How can one binder satisfy both greasy side chains and the charged groups around them? That is the problem at this site on an MmcQ-like protein from Bacteroidota, where aromatic and aliphatic residues lie among acidic and basic ones.

Target sequence: MYIERLREYCLSLPHVLESFPFDETTLVFKVGGKIFALIGLEHSPGYICLKCDPDEAIRLREHYSAVEAAYHMNKTHWNGITLGRDMPLEEVKRWVKHSYDLVYSRLSKQARQALIDNTTTQ

Starting nanobody (VHH): EVQLVESGGGLVQPGGSLTLSCAASGFTVSDSPNAWYRQAPGKKRELVAGVTPDSRTNYMDSVKGRFTISRDNAKNSVYLQMNSLRAEDTAVYYCAALVSGEDIEIYWGQGTLVTVSS

This is the structural model for those sequences.
């Protein structure tokens, strides 16, 4: 339920594709070929990795017990959030949008043009 | 820059074996999830085997017990040992890696063809 709401929110963002690229339990969301969110489906109660502004990432880790440097990822730019702890779902969604915007802003001109030229989901 | 180069494909008889190699550059394979995918003509690309940075492996059901994914960190390479090959294993095999820098991306090799026929 909590994970499904996050999944639905991720898919509601423009040009988002979901997949399981490495196993059956790590759900990945991409825009323009770049990942902005990963959800670990076997984690209880759930775990999402998101890109975050480095200063905001530190502030979130200090404020929320749910937030840590993302496991096996760039610790400066990526947080892991344990779902169902001290961060409400609606705030997790805001950080999903933040991650999406950061990733989208770094897309190459060619990647953005490909999204414009190809509006159908593949 | 990040590159993945597959090799080791070829023509083999049913029941035979092949070892596929994936030479990586621009990142350290032990820091990334790695996978082998395959795509047969007219079919979707499908996940065959994966390995995590902490060396946990997973396999599609039809290849369990026949295929083994591994890494050689000294050579910065990923391997797929394929034994007891069947005609339905015929496909182009692709190496993939999830590479994390400021952005996280999935990189793909160009593929290597495996043909299993008598």
């Amino acid at each position: 339920m909590y994970i499904e709401r996050l999944r639905e929110y991720c898919l509601s963002l423009p040009h988002v594709l979901e997949s399981f690229p490495f196993d059956e339990t790590t759900l990945v969301f991409k825009v323009g070929g770049k990942i902005f969110a990963l959800i670990g489906l076997e984690h209880s109660p759930g775990y999402i990795c998101l890109k975050c502004d480095p200063d905001e990432a530190i502030r979130l880790r200090e404020h929320y017990s749910a937030v840590e440097a993302a496991y096996h990822m760039n610790k400066t730019h990526w947080n892991g959030i344990t779902l169902g702890r001290d961060m409400p779902l609606e705030e997790v969604k805001r950080w999903v949008k933040h991650s999406y915007d950061l990733v989208y802003s770094r897309l190459s001109k060619q990647a953005r043009q490909a999204l414009i030229d190809n509006t159908t989901t593949q | 820059e990040v590159q993945l180069v597959e090799s080791g494909g070829g023509l083999v008889q049913p029941g035979g074996s092949l070892t596929l190699s994936c030479a990586a550059s621009g990142f350290t394979v032990s820091d990334s999830p790695n996978a082998w995918y395959r795509q047969a003509p007219g079919k979707k690309r499908e996940l065959v085997a994966g390995v995590t940075p902490d060396s946990r492996t997973n396999y599609m059901d039809s290849v369990k017990g026949r295929f083994t994914i591994s890494r050689d960190n000294a050579k910065n390479s990923v391997y797929l040992q394929m034994n007891s090959l069947r005609a339905e294993d015929t496909a182009v095999y692709y190496c993939a890696a999830l590479v994390s820098g400021e952005d996280i991306e999935i990189y793909w090799g160009q593929g290597t063809l495996v043909t299993v026929s008598s």

Every structure and outcome here is computed, and none is measured. Numbering runs sequentially along each chain, following no antibody scheme. Each variant is made from, and compared with, the template, meaning the best design so far.

## Variant 1

Q: What happens when the binder takes D31E in CDR1, with S100N and D103Y in CDR3?

A: The modelled interface deteriorates sharply, leaving no reliable binding geometry. In the template, D31 grazes target H72, S100 rests on target M73, and D103 forms salt bridges with target K51 and R106. Losing that acid at 103 is a plausible cause, but it is not tested alone.

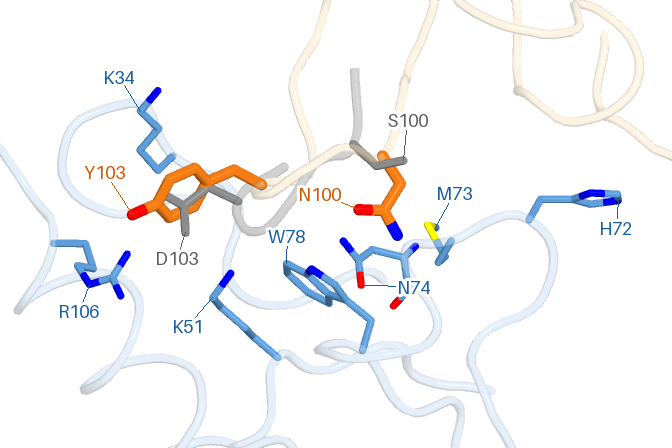
S100N and D103Y near target K51, M73 and R106, with old side chains gray, new ones orange and target residues blue. Only one of the repeated predictions is pictured each time, with dashes for its possible hydrogen bonds; the text goes by what most predictions agree on, which may be fewer bonds.

## Variant 2

Q: What does S100N do by itself?

A: Predicted binding is about the same. Asparagine keeps the contact with target M73 and adds a hydrogen bond to the target H72 backbone. This points to the other replacements, or the combination, as the trouble in variant 1.

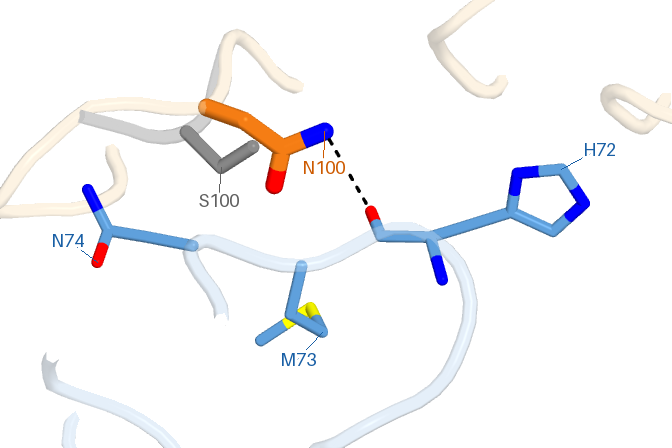
S100N beside target H72, M73 and N74.

## Variant 3

Q: How does P33F in CDR1 fare?

A: It is predicted to improve binding greatly and becomes the template. Proline contacts target F22, whereas phenylalanine also reaches target T26, probably burying more surface with its broad ring. Elsewhere, binder D54 meets target Y71, and binder E102 loses its packing against target K51.

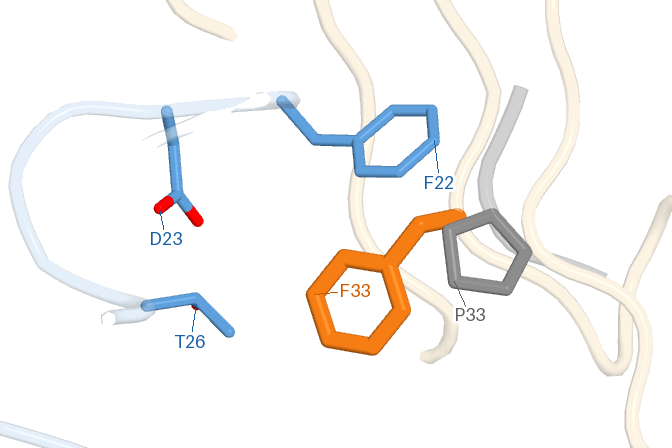
P33F with target F22, D23 and T26.

## Variant 4

Q: Does shortening a CDR3 acid, with E105D, matter?

A: The prediction hardly moves, and the template stays. Both acids lie against target K34 and form a salt bridge with it, so either length appears to serve.

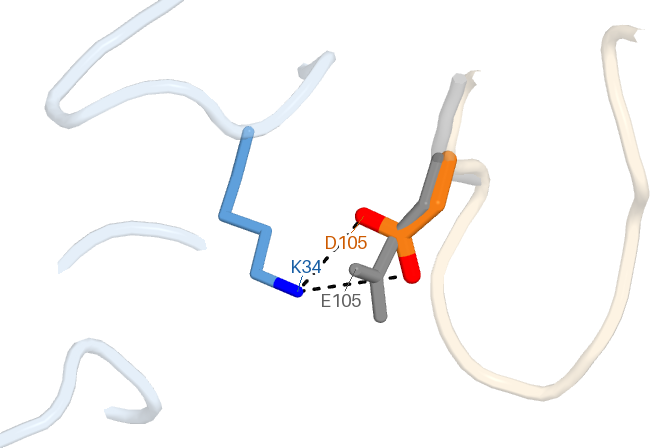
E105D next to target K34.

## Variant 5

Q: What comes of I104L, an exchange of isomers in CDR3?

A: The modelled interface improves, and L104 is carried forward. Both side chains nestle against target I35, M73 and W78. Binder E102 gains a backbone hydrogen bond to target K51, while binder D54 and L98 lose touch with target Y71 and I35, respectively. Leucine's branching may fit better, though the contacts do not clearly explain the gain.

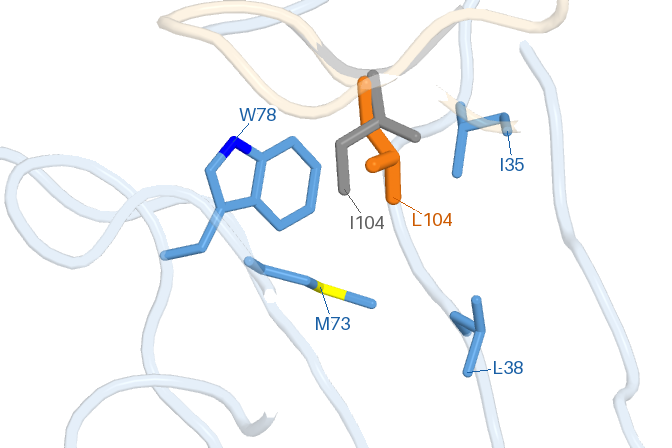
I104L among target I35, L38, M73 and W78.

## Variant 6

Q: What if CDR1 trades its ring for a branched chain, with F33I?

A: This is predicted to impair binding severely. Isoleucine keeps target F22 but, like the original proline, misses target T26. Hydrophobicity alone seems insufficient without phenylalanine's reach or flat shape.

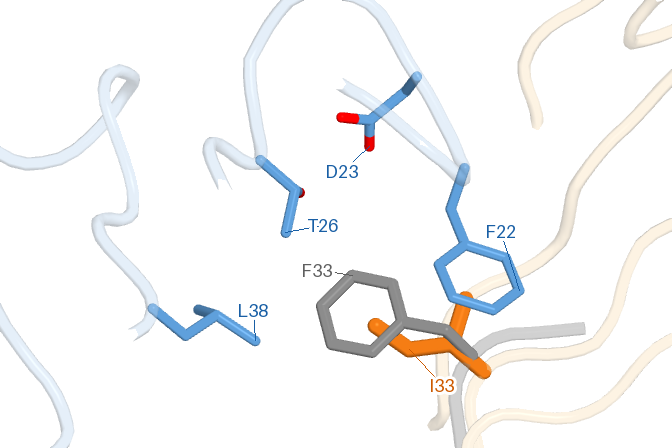
F33I with target F22, D23, T26 and L38.

## Variant 7

Q: How does T52R in CDR2 work out alongside G101R and E105D in CDR3?

A: Together they are predicted to improve binding, and all three enter the template. T52 only brushes target D23, but R52 forms salt bridges with target D23 and E42 and a hydrogen bond to target T25. Position 101 stays peripheral. D105 keeps the salt bridge to target K34 without the packing, binder D103 now engages that lysine too, and binder E102 loses its backbone bond to target K51. R52 is the likeliest contributor, although no variant isolates it.

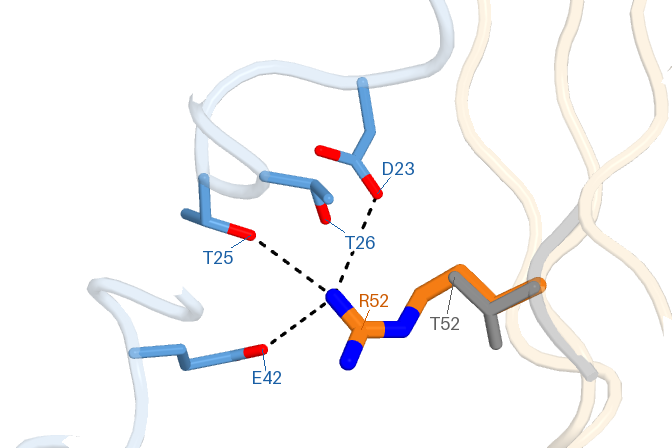
T52R facing target D23, T25, T26 and E42.

## Variant 8

Q: What does extra bulk at the base of CDR3, from A96I, bring?

A: The modelled interface is about as good as before, so alanine stays. Isoleucine turns a glancing contact with target F22 into real packing, and binder D31 engages target H72, with no evident net benefit.

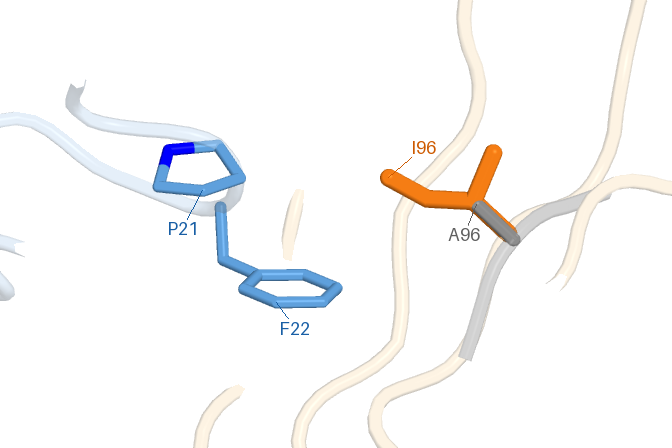
A96I near target P21 and F22.

## Variant 9

Q: What is the effect of N58R in CDR2?

A: The modelled interface deteriorates markedly. Arginine still lies against target D23 and gains a salt bridge with target E24, but asparagine's hydrogen bond to the target F22 backbone disappears. The new charge pair apparently cannot substitute for that short, precisely placed amide.

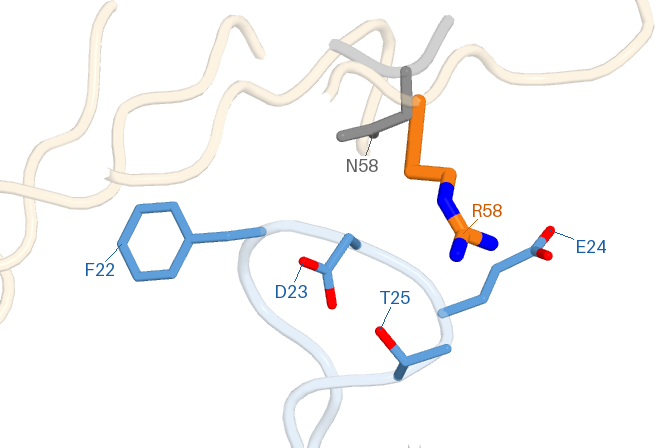
N58R alongside target F22, D23, E24 and T25.

## Variant 10

Q: And if R101Q removes a charge from CDR3?

A: Expected binding is essentially unchanged, and the template keeps R101. Arginine only skims target N74 and W78, while glutamine makes a backbone hydrogen bond to target N74. The charge here seems dispensable.

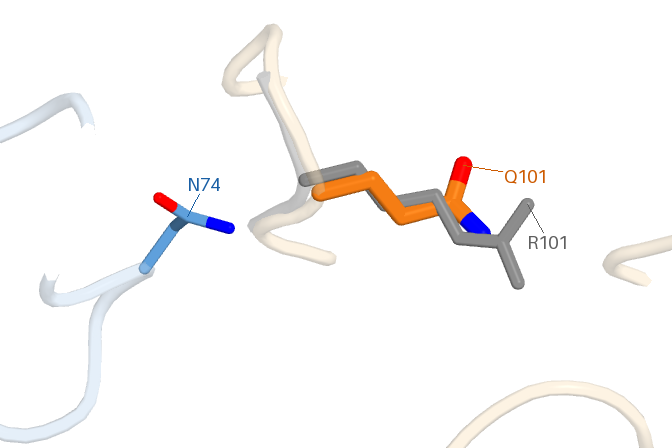
R101Q beside target N74.

## Variant 11

Q: How does the more flexible side chain of L98M behave in CDR3?

A: It leaves predicted binding level and is not kept. Leucine contacts target F22, and methionine extends to target I35 and L38 as well. The cost of ordering a flexible chain may offset the added packing.

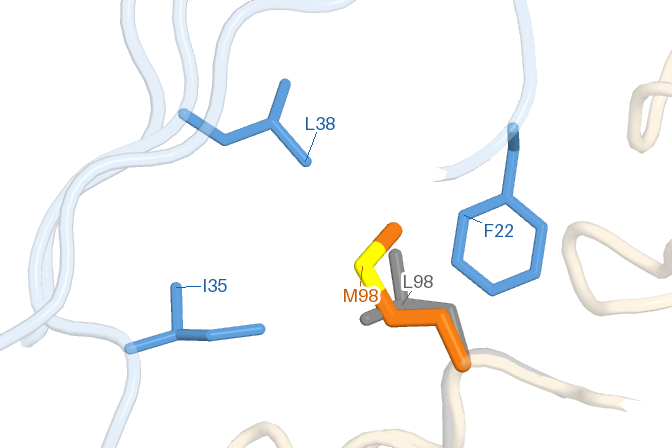
L98M with target F22, I35 and L38.

## Variant 12

Q: What follows from S32V in CDR1?

A: Little changes in predicted binding. Neither serine nor valine holds a lasting contact with the target, which probably explains the tolerance. Elsewhere, binder S100 gains packing against target N74, and binder I106 loses target I35.

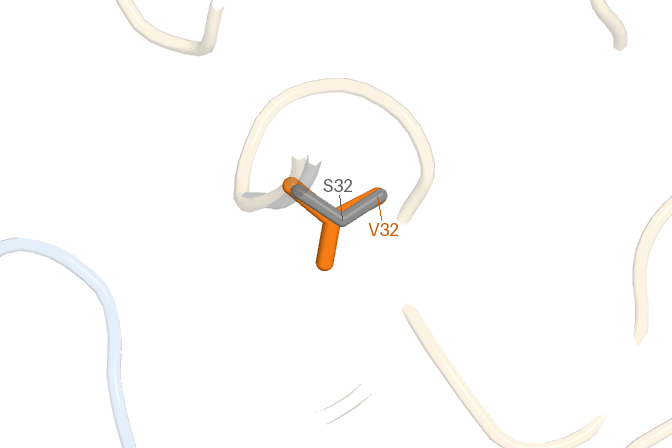
S32V, with no target residue close enough to draw.

## Variant 13

Q: What about D31H, also in CDR1?

A: The variant is predicted to bind much like the template, which stands. Histidine settles against target H72, which aspartate scarcely reaches, but this contact seems to be worth little.

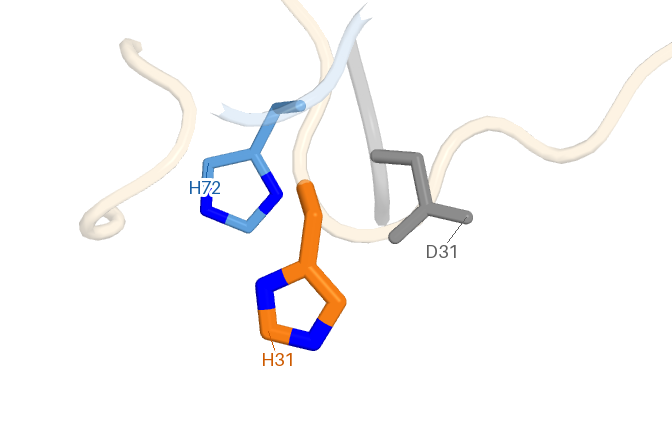
D31H next to target H72.

## Variant 14

Q: Where does R52K in CDR2 lead when joined by E102M and L104K in CDR3?

A: The combination is predicted to impair binding heavily. K52 still pairs with target D23 but gives up target E42 and T25. Methionine at 102 forfeits the salt bridges to target K51 and R106 and the contacts with target H77 and W78, making a backbone hydrogen bond to target K34 instead. K104 leaves target I35, M73 and W78, a greasy patch ill suited to a charge. Any of these losses could matter, and their shares cannot be separated.

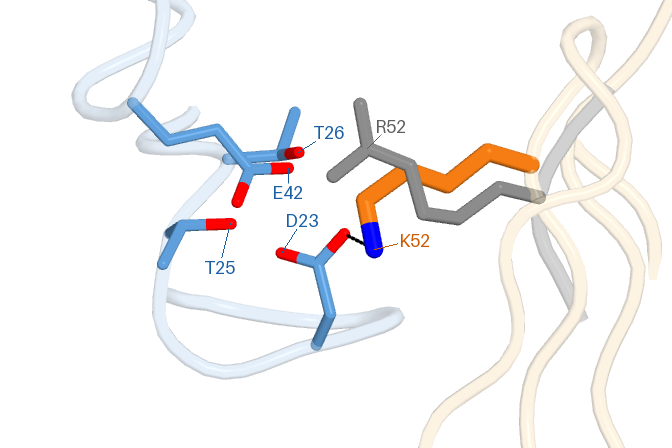
R52K facing target D23, T25, T26 and E42.

## Variant 15

Q: How does a small, neutral residue fare in CDR1, with D31S?

A: The modelled interface holds steady, and D31 is retained. Serine, like histidine, sits closer against target H72 than aspartate does. Similar results for all three suggest a permissive position.

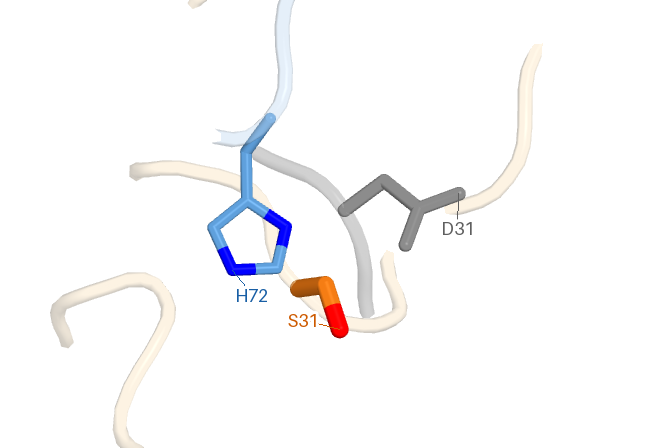
D31S next to target H72.

## Variant 16

Q: What do three aromatics do, N34W in CDR1 with L98Y and I106Y in CDR3?

A: They are predicted to impair binding greatly. W34, like asparagine, hardly reaches target F22. Y98 adds target P21 and I35 to its contact with target F22, while Y106 keeps target P21 and F22 but loses target I35. Binder D103 also loses its packing against target K34. Crowding is possible, but the contacts single out no culprit.

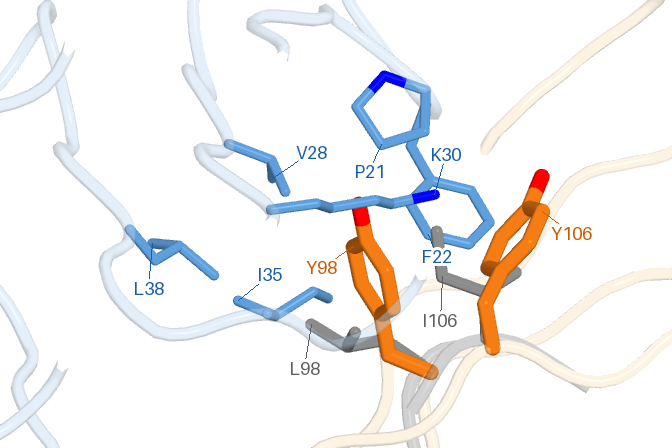
L98Y and I106Y around target P21, F22, I35 and L38.

## What the predictions favor

The best design is variant 7, which carries P33F, T52R, G101R, I104L and E105D. Its interface is modelled with confidence, and it is predicted to bind far better than the starting nanobody.

Final sequence: EVQLVESGGGLVQPGGSLTLSCAASGFTVSDSFNAWYRQAPGKKRELVAGVRPDSRTNYMDSVKGRFTISRDNAKNSVYLQMNSLRAEDTAVYYCAALVSREDLDIYWGQGTLVTVSS

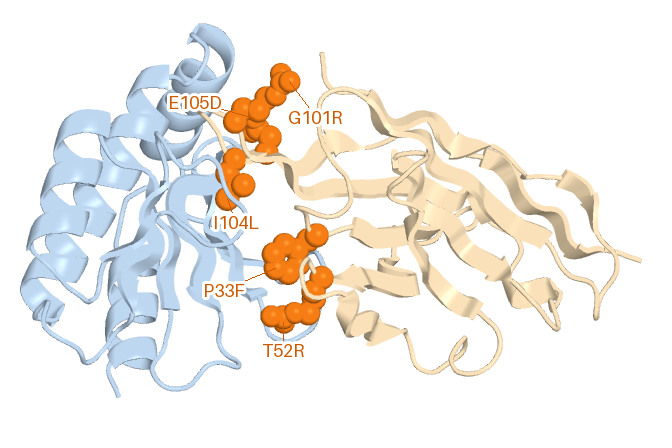
The final complex, with the target pale blue, the binder pale orange and side chains that differ from the start as orange spheres.

The predictions favor a fitted hydrophobic core. Binder F33, A35, L47, L98 and I106 surround target F22, with phenylalanine the best residue tried at 33. Leucine at 104 suits the patch formed by target I35, M73 and W78.

Around that core, they favor complementary charges: arginine at 52 facing target D23 and E42, and acids at 102, 103 and 105 facing the basic cluster of target K34, K51 and R106. Binder Y37 and N58 hydrogen-bond to the target backbone at P21 and F22.

Binder positions 31, 32, 96, 98, 100 and 101 tolerate the single replacements tried, but extra contacts there bring no clear gain. The models argue against giving up the ring at 33 or the amide at 58. Less certainly, since these changes come only in combinations, they also argue against removing the acids at 102 or 103, placing a charge at 104, and adding several large aromatics around target F22.